Engineer: I have a minibinder of 63 residues against a nitroreductase from Clostridium, of which our sequence may be a single domain. Here are the two chains.

Target: MNICAEEYKELKRKTEKKLREYPYYLISLENPGLKGSTRYDEVSTKTNSFNSTVENSVIDADYMKSMVNVINCVLDRLDSCSKRIIETAYFRDDILKEDVQAELMIDKNRYYRLKKKSLEKFMIVFR

Starting binder: DDDDDDSISKSLYIKLYNLQEELYKAIKLYKEKGISSDEFIEIIKELIDKMLDVADKLEELDD

Structure prediction before any mutation:
């Protein structure tokens, strides 16, 4: 990726945010009657000042579907180890990275190398 | 020659930029109901495959 360090950092932050939002997109699409209230019960939370695209209480189902499909397309391009790393790092919060490393039989350096390469594929797509 | 590598790299970055624009256009058409879900999935799968292929080529040039 040929961009300056500050642009890289910001794109990485935005990309990681979208990946962490992916399970919420899935839940919201499966439970359309609950998505406005299930997120955090009220819009008076600390996220109120930041949620410019989603703060209107009407989460655009077409936006969420588009993001799910984009993320799924990139996931399908990853090998199984890389996919597992992304799933455990971003879609879940109950699995330690050390346990993933043992499961996949890889060391710490390879784990972070695969994670970085995989994240960069998402970053290219989310520009 | 070094000029050839720079020219190839520049053309790949331009291609990547154009593919990114096409992806955003497809998302917009889908949100505006201009294409079906099935059409959308087919279009973005092709675009994302091409984008990642270009990215792989750029990575090879940097190595």

How does the starting design sit?

Analyst: It uses two helices joined by a loop. Helix 2 carries most of the interface. Its Ile44, Ile48 and Met51 form a greasy strip against the target's Val70, Cys73, Ile124 and Val125, while its Asp49, Asp53 and Asp56 pair with the target's Arg77, and Asp56 also reaches the target's Lys121. Helix 1 adds Leu16 and Gln20 at the target's Ile124, and Tyr30 beside the target's Asp62 and Lys65. In the loop, Lys33 forms a salt bridge with that same Asp62. Every shape and every outcome we discuss is a computer prediction; none of it has been measured.

Engineer: Start near the beginning of helix 1, where the binder's Tyr13 rests on the target's Asn2. If we make p.Tyr13Arg, do we lose affinity?

Analyst: No, we gain it: predicted affinity is plainly better, and this mutant becomes the best design so far. Oddly, the visible contacts shrink. Arg13 only grazes Asn2, and Gln20 no longer rests on the target's Arg127. Perhaps a charged side chain simply suits this polar edge better than an aromatic ring, but the contacts don't explain the gain.

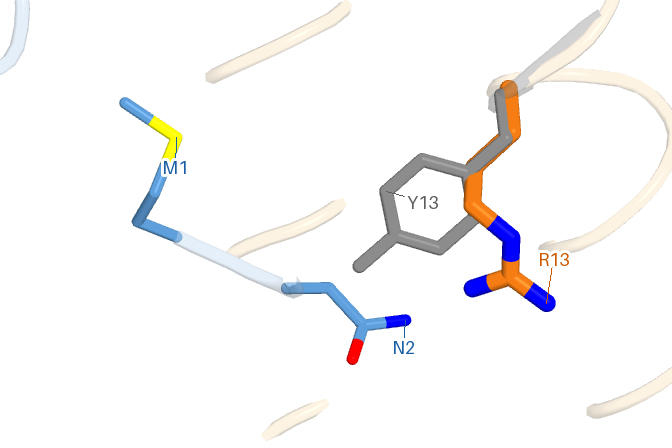
Close-up of p.Tyr13Arg with the target's Met1 and Asn2; the old side chain is gray, the new one orange and the target's residues blue. In every panel, a dashed line is a polar contact in that particular model; a bond that most other predictions lack is treated as absent in the text.

Engineer: Now the far end of helix 2, where Lys57 has no steady contact with the target. For my report I need a short answer, if you would be so kind: what is the expected effect of p.Lys57Glu on binding?

Analyst: Expected to have no real effect, so the Arg13 mutant stays the best design so far. Glu57 makes no steady contact either. The charge is reversed, but probably too far from the target to matter.

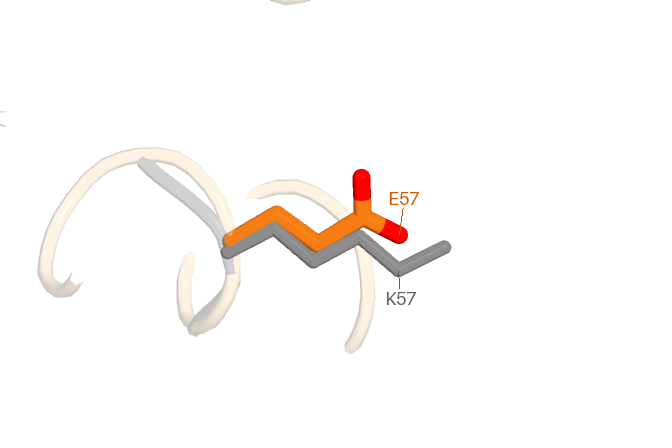
Close-up of p.Lys57Glu; no target residue is close enough to be drawn.

Engineer: Back on helix 1, Tyr17 also lacks a steady contact. Does p.Tyr17Leu confer improved recognition of the target?

Analyst: No; predicted recognition is about the same, and the best design so far is unchanged. Leu17 finds no steady partner. Swapping a large aromatic side chain for a smaller greasy one seems to cost nothing here, presumably because the interface doesn't lean on this position.

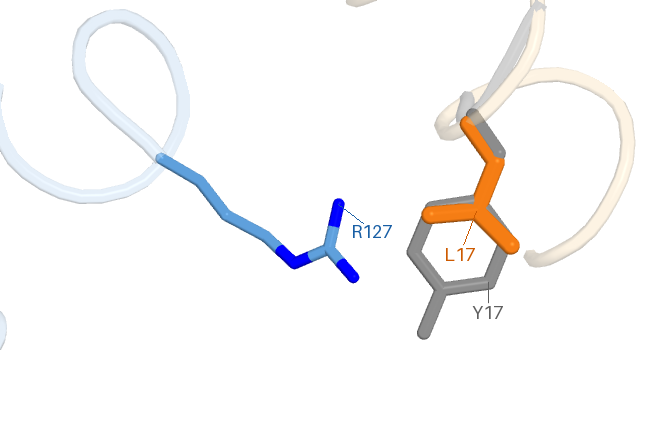
Close-up of p.Tyr17Leu with the target's Arg127.

Engineer: Next, a triple mutant: p.Leu16His, p.Gln20Ser and p.Glu59Arg. Leu16 packs against the target's Ile124, Gln20 hydrogen-bonds to the backbone of that residue, and Glu59 on helix 2 forms a salt bridge with the target's Lys117. Is binding lost?

Analyst: Yes, predicted binding declines, and by a large margin, so this mutant is dropped. His16 still meets Ile124, bonds to its backbone and touches Arg127. Ser20, however, is left with only a faint contact at Ile124, and Arg59 has no steady partner. Asp56 also loses its salt bridges to the target's Arg77 and Lys121. Small new contacts from Phe40 and Ile48 don't make up for this. Ser20 is probably too short to replace Gln20, and Arg59 brings a positive charge towards a positive lysine, but the three mutations can't be separated.

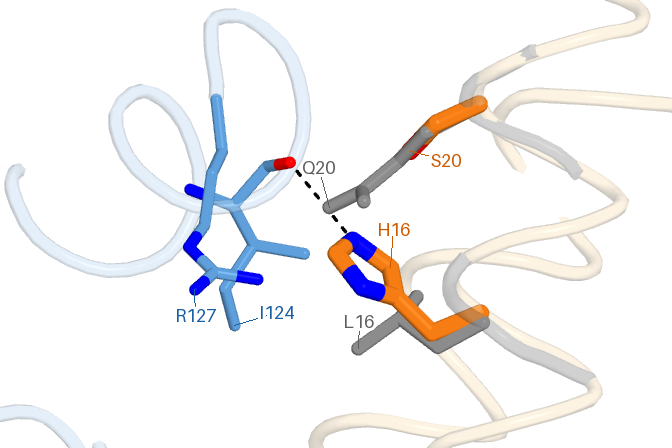
Close-up of p.Leu16His and p.Gln20Ser with the target's Ile124 and Arg127.

Engineer: Take the middle of helix 2, then. Ile48 nestles among the target's Val70, Cys73 and Val125. Up, down, or flat: binding after p.Ile48Lys?

Analyst: Down, and steeply, in the prediction. The best design so far keeps Ile48. The model doesn't settle on a trustworthy arrangement for this mutant, so I can't list new contacts. The likely reason is charge: lysine is poorly suited to a greasy pocket. As the only mutation here, it carries the whole predicted loss.

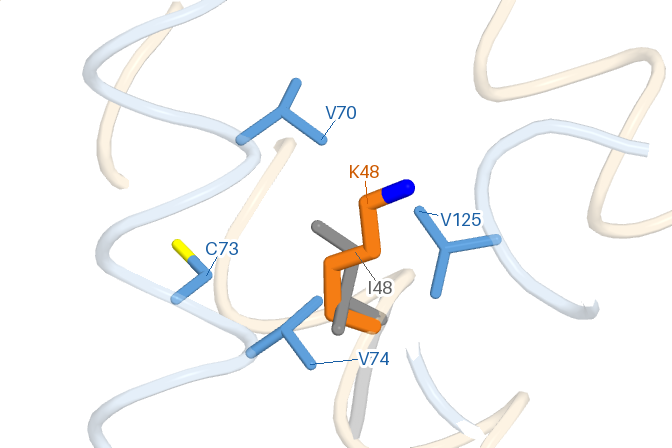
Close-up of p.Ile48Lys, laid onto the earlier design's pose, with the target's Val70, Cys73, Val74 and Val125.

Engineer: Another triple: p.Tyr17His, p.Gln20Lys and p.Asp56Ser. Tyr17 has no steady contact, Gln20 holds the backbone of the target's Ile124, and Asp56 bridges to the target's Arg77 and Lys121. If we make all three, do we lose affinity?

Analyst: Yes, predicted affinity falls far below that of the best design so far, which stands. Lys20 now bonds to the backbone of Arg127 instead of Ile124, His17 contacts nothing steadily, and neither does Ser56. Serine has no charge to offer Arg77 or Lys121, which may be part of the loss. How much belongs to each mutation is unknown.

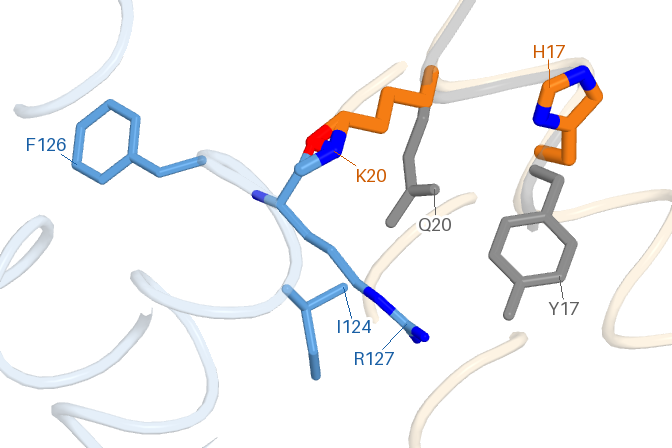
Close-up of p.Gln20Lys and p.Tyr17His with the target's Ile124, Phe126 and Arg127.

Engineer: Let me return to position 13, where our Arg13 only grazes the target's Asn2. What is the expected effect of p.Arg13Glu on binding, in brief?

Analyst: Expected to have no clear effect, so Arg13 stays. Glu13 does touch more: it hydrogen-bonds to Asn2 and packs against it. Asn2 is polar but uncharged, which may be why either sign of charge is acceptable. The extra contact brings no predicted gain.

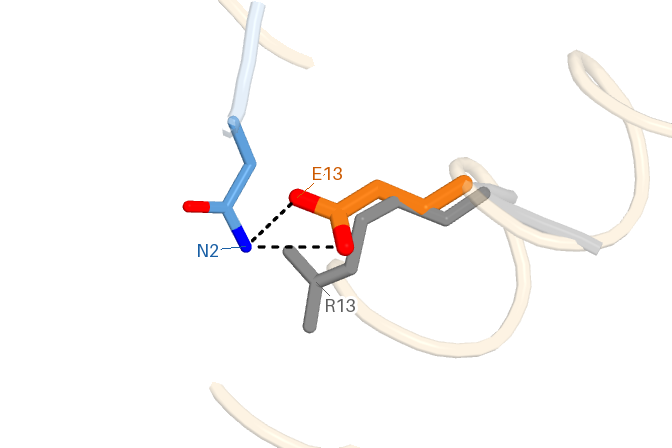
Close-up of p.Arg13Glu with the target's Asn2.

Engineer: Now p.Tyr17Asp, p.Ile44Leu and p.Leu52Gln together. Tyr17 is idle, Ile44 packs on the target's Asn69, Val70 and Cys73, and Leu52 lies across the target's Arg77 and Lys121. Does this mutant confer improved recognition?

Analyst: No, predicted recognition worsens greatly, and the best design so far carries on unchanged. Asp17 gains a salt bridge with Arg127, and Leu44 keeps all three of Ile44's contacts. Gln52 keeps Arg77 but loses Lys121. Elsewhere, Ile41 leaves Asn69, and both Asp53 and Asp56 lose their salt bridges to Arg77. The shorter reach of Gln52's contacts and the missing charge pairs fit a weaker interface, though no single mutation can be blamed.

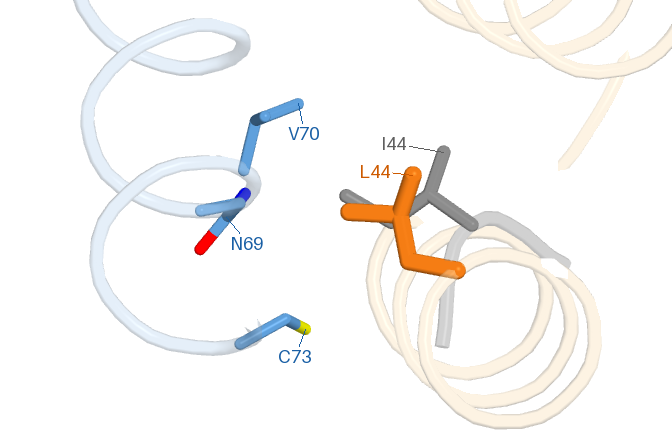
Close-up of p.Ile44Leu with the target's Asn69, Val70 and Cys73.

Engineer: Next come p.Gln20Met, p.Lys33Glu and p.Met51Phe. Gln20 bonds to the backbone of Ile124, Lys33 in the loop bridges to the target's Asp62, and Met51 packs on Ile124 and Val125. Is binding lost?

Analyst: Yes, a large loss is predicted, and the mutant is set aside. Its modelled pose is too uncertain for new contacts to be read. Glu33 would place a negative charge near the negative Asp62, and Met20 lacks glutamine's polar group. Either could hurt, but the result belongs to all three together.

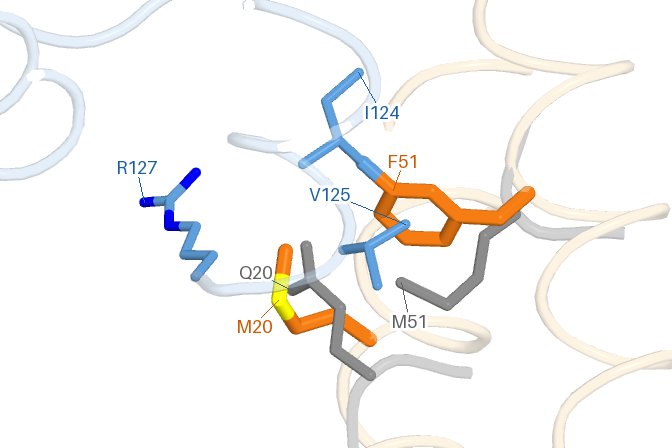
Close-up of p.Met51Phe and p.Gln20Met with the target's Ile124, Val125 and Arg127.

Engineer: Then p.Leu23Val, p.Tyr24His and p.Glu59Ala. Leu23 lightly touches the target's Val125, Tyr24 hydrogen-bonds to the backbone of Phe126 and Arg127, and Glu59 bridges to Lys117. Up, down, or flat?

Analyst: Down in the prediction, clearly though not drastically, so none of the three is kept. Val23 has the same light touch on Val125. His24 keeps the bond to Arg127's backbone but not the one to Phe126's, and Ala59 has no charge with which to hold Lys117. Lys31 also leaves Asp62, and Ile44 loses Asn69 and Cys73. The lost polar contacts may contribute, in shares we can't assign.

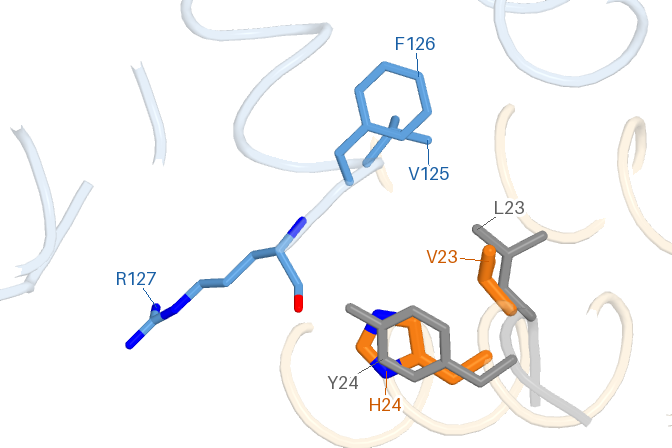
Close-up of p.Tyr24His and p.Leu23Val with the target's Val125, Phe126 and Arg127.

Engineer: Lys31, near the end of helix 1, packs on the target's Asp62 in the best design so far. If we make p.Lys31Leu alone, do we lose affinity?

Analyst: No, we gain it, according to the prediction. The improvement is plain, and this mutant, with both Arg13 and Leu31, is the new best design so far. Leu31 still packs on Asp62 and now reaches Tyr63 too, while neighbouring Tyr30 lets go of Lys65. A greasy side chain probably suits the aromatic Tyr63 better than a charged one.

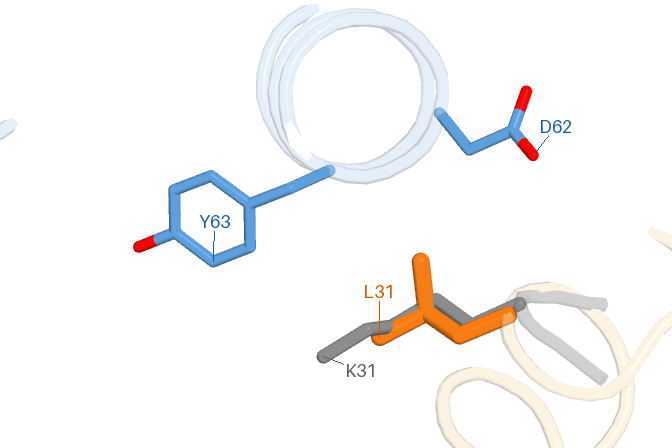
Close-up of p.Lys31Leu with the target's Asp62 and Tyr63.

Engineer: Lys50 on helix 2 has no steady contact. A short answer again, please: what is the expected effect of p.Lys50Gln?

Analyst: Expected to leave binding about where it is, so Lys50 remains. Gln50 makes no steady contact either. Losing the positive charge seems unimportant at a position that doesn't meet the target.

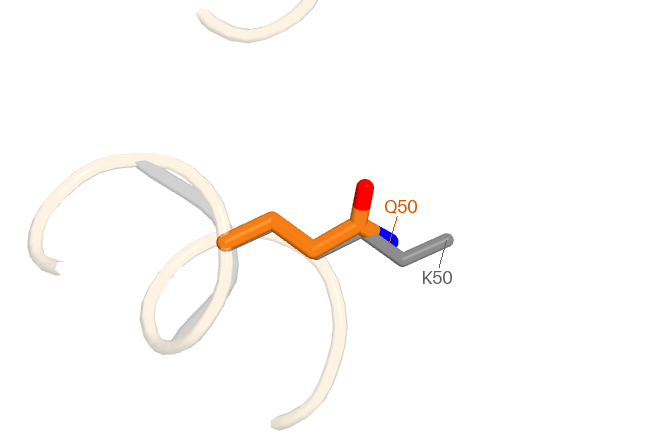
Close-up of p.Lys50Gln; no target residue is close enough to be drawn.

Engineer: Ile41, early in helix 2, packs on the target's Asn69. Does p.Ile41His confer improved recognition?

Analyst: No; predicted recognition is essentially unaffected, and the best design so far keeps Ile41. His41 trades the packing for a hydrogen bond to Asn69, and Phe40 now packs there as well. Asn69 is polar, so it can plausibly accept a polar neighbour as readily as a greasy one.

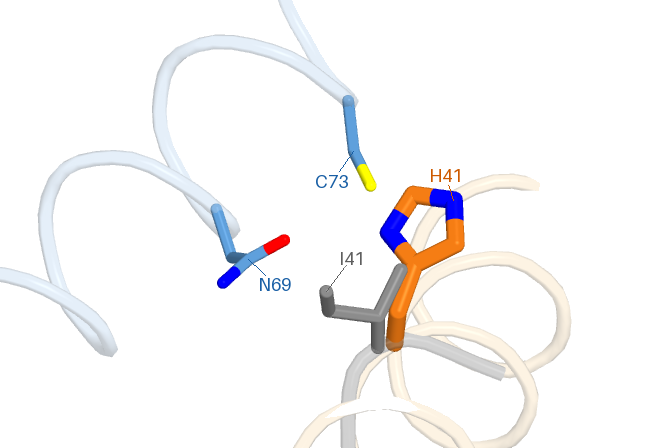
Close-up of p.Ile41His with the target's Asn69 and Cys73.

Engineer: Met51 packs on the target's Ile124 and Val125. Is binding lost with p.Met51Trp on its own?

Analyst: Yes, predicted binding declines sharply, and Met51 stays. No dependable pose emerges, so the new contacts are unknown. Tryptophan is greasy too, so its bulk is the likelier problem. Here the predicted loss does belong to position 51.

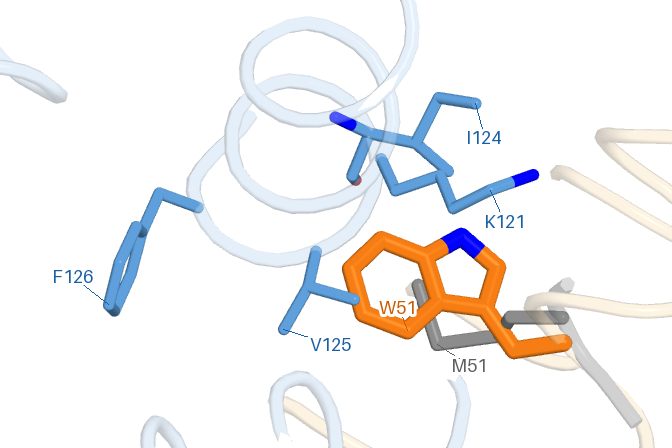
Close-up of p.Met51Trp, laid onto the earlier design's pose, with the target's Lys121, Ile124, Val125 and Phe126.

Engineer: Another triple: p.Asp1Ser, p.Tyr24Lys and p.Tyr30Phe. Asp1 touches nothing. Tyr24 has no steady contact in the current best model, and Tyr30 packs on the target's Asp62 and Ser66. Up, down, or flat?

Analyst: Up: a plain predicted gain, and all three mutations carry forward in the new best design so far. Ser1 still touches nothing. Lys24 hydrogen-bonds to the backbone of Arg127, and Phe30 packs on Lys65 as well as Asp62 and Ser66. Those added contacts may explain the gain, but the mutations weren't separated, so none earns the credit alone.

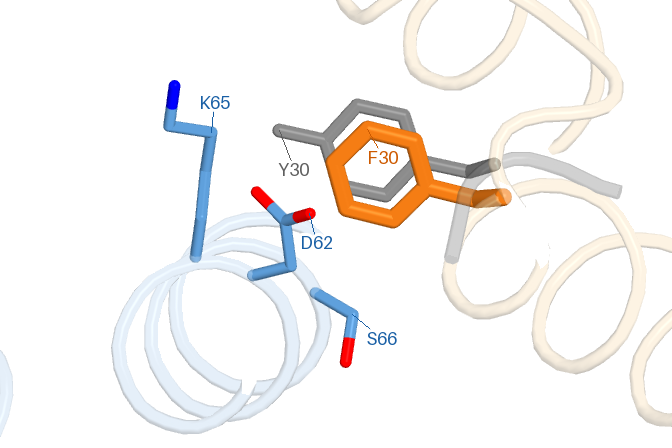
Close-up of p.Tyr30Phe with the target's Asp62, Lys65 and Ser66.

Engineer: Building on that, p.Ser11Lys, p.Glu32Ser and p.Ile41Leu. Ser11 and Glu32 lack steady contacts, and Ile41 packs on Asn69. Do we lose affinity?

Analyst: No, predicted affinity is kept at about the same level, so the best design so far doesn't change. Lys11 and Ser32 remain without steady contacts, and Leu41 packs on Asn69 just as Ile41 does. Isoleucine and leucine are alike in size and greasiness, which fits the flat result.

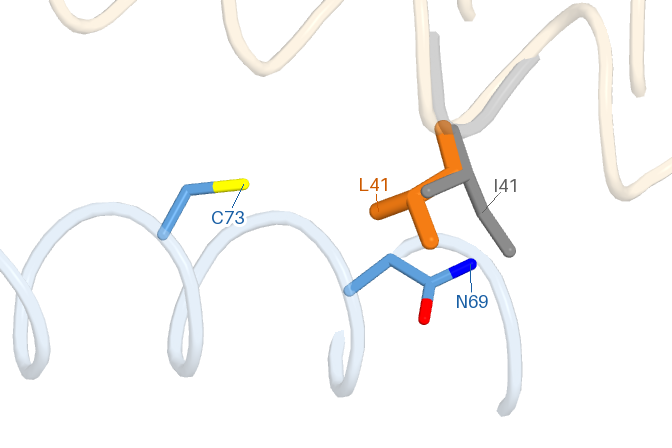
Close-up of p.Ile41Leu, from the triple mutant, with the target's Asn69 and Cys73.

Engineer: And p.Ile41Leu by itself, with Ile41 still on Asn69? What is its expected effect on binding?

Analyst: Expected to have no real effect, and Ile41 stays. Leu41 again packs on Asn69. The single mutant matches the triple's flat result, so there is no sign that a benefit at position 41 was being masked by the other two mutations.

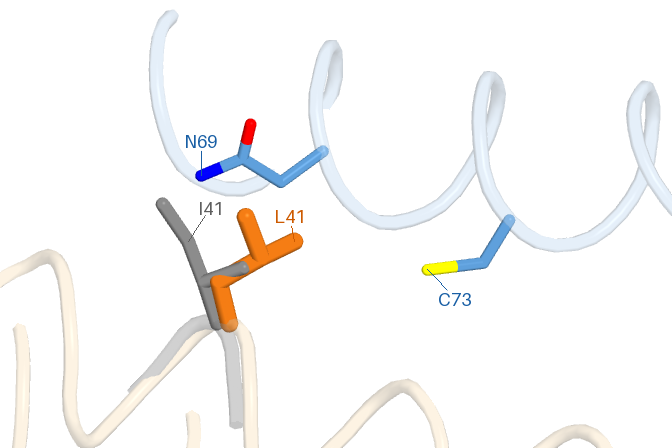
Close-up of p.Ile41Leu, made alone, with the target's Asn69 and Cys73.

Engineer: Which design comes out best overall?

Analyst: The one with p.Asp1Ser, p.Tyr13Arg, p.Tyr24Lys, p.Tyr30Phe and p.Lys31Leu. It is predicted to bind far better than the start, and its modelled interface is confident.

Final binder: SDDDDDSISKSLRIKLYNLQEELKKAIKLFLEKGISSDEFIEIIKELIDKMLDVADKLEELDD

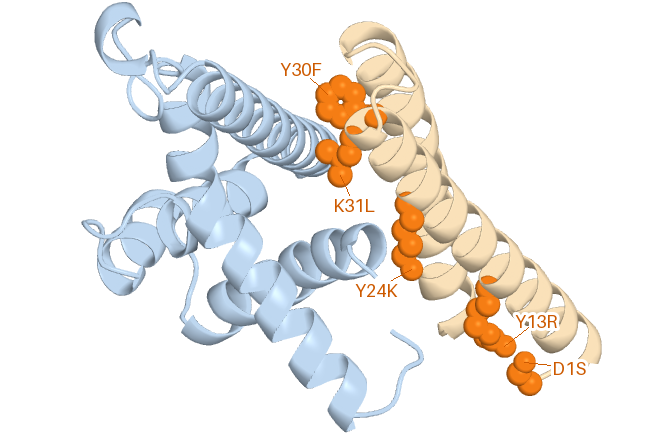
The whole final complex, with the target in pale blue, the binder in pale orange and the side chains that differ from the start as orange spheres.

Engineer: So what does this target want from a binder?

Analyst: The predictions favor a greasy strip along helix 2, with Ile44, Ile48 and Met51 facing the target's Val70, Cys73, Ile124 and Val125. Keep charge out of position 48 and tryptophan out of 51; each was a large predicted loss on its own. Leucine at 44 kept its contacts, but was tried only in a failing group.

Beside that strip, they favor acids at 49, 53 and 56 for the target's Arg77 and Lys121. The support is indirect: 49 and 53 were never mutated, and 56 was changed only in company. Gln20 deserves similar caution. Serine, lysine and methionine there all came with large predicted losses, but always alongside other mutations. Keeping Lys33 opposite the target's Asp62 is also sensible, though untested alone.

At the end of helix 1, leucine at 31 is favored beside Asp62 and Tyr63, on its own evidence. Phe30 and Lys24 look helpful, but they arrived together. Position 13 prefers arginine to tyrosine, with glutamate about as good as arginine. Position 41 accepts isoleucine, leucine or histidine, and the changes tried at 50 and 57, away from the target, made little difference. The effort belongs where the side chains meet the target, matching grease to grease and acid to base.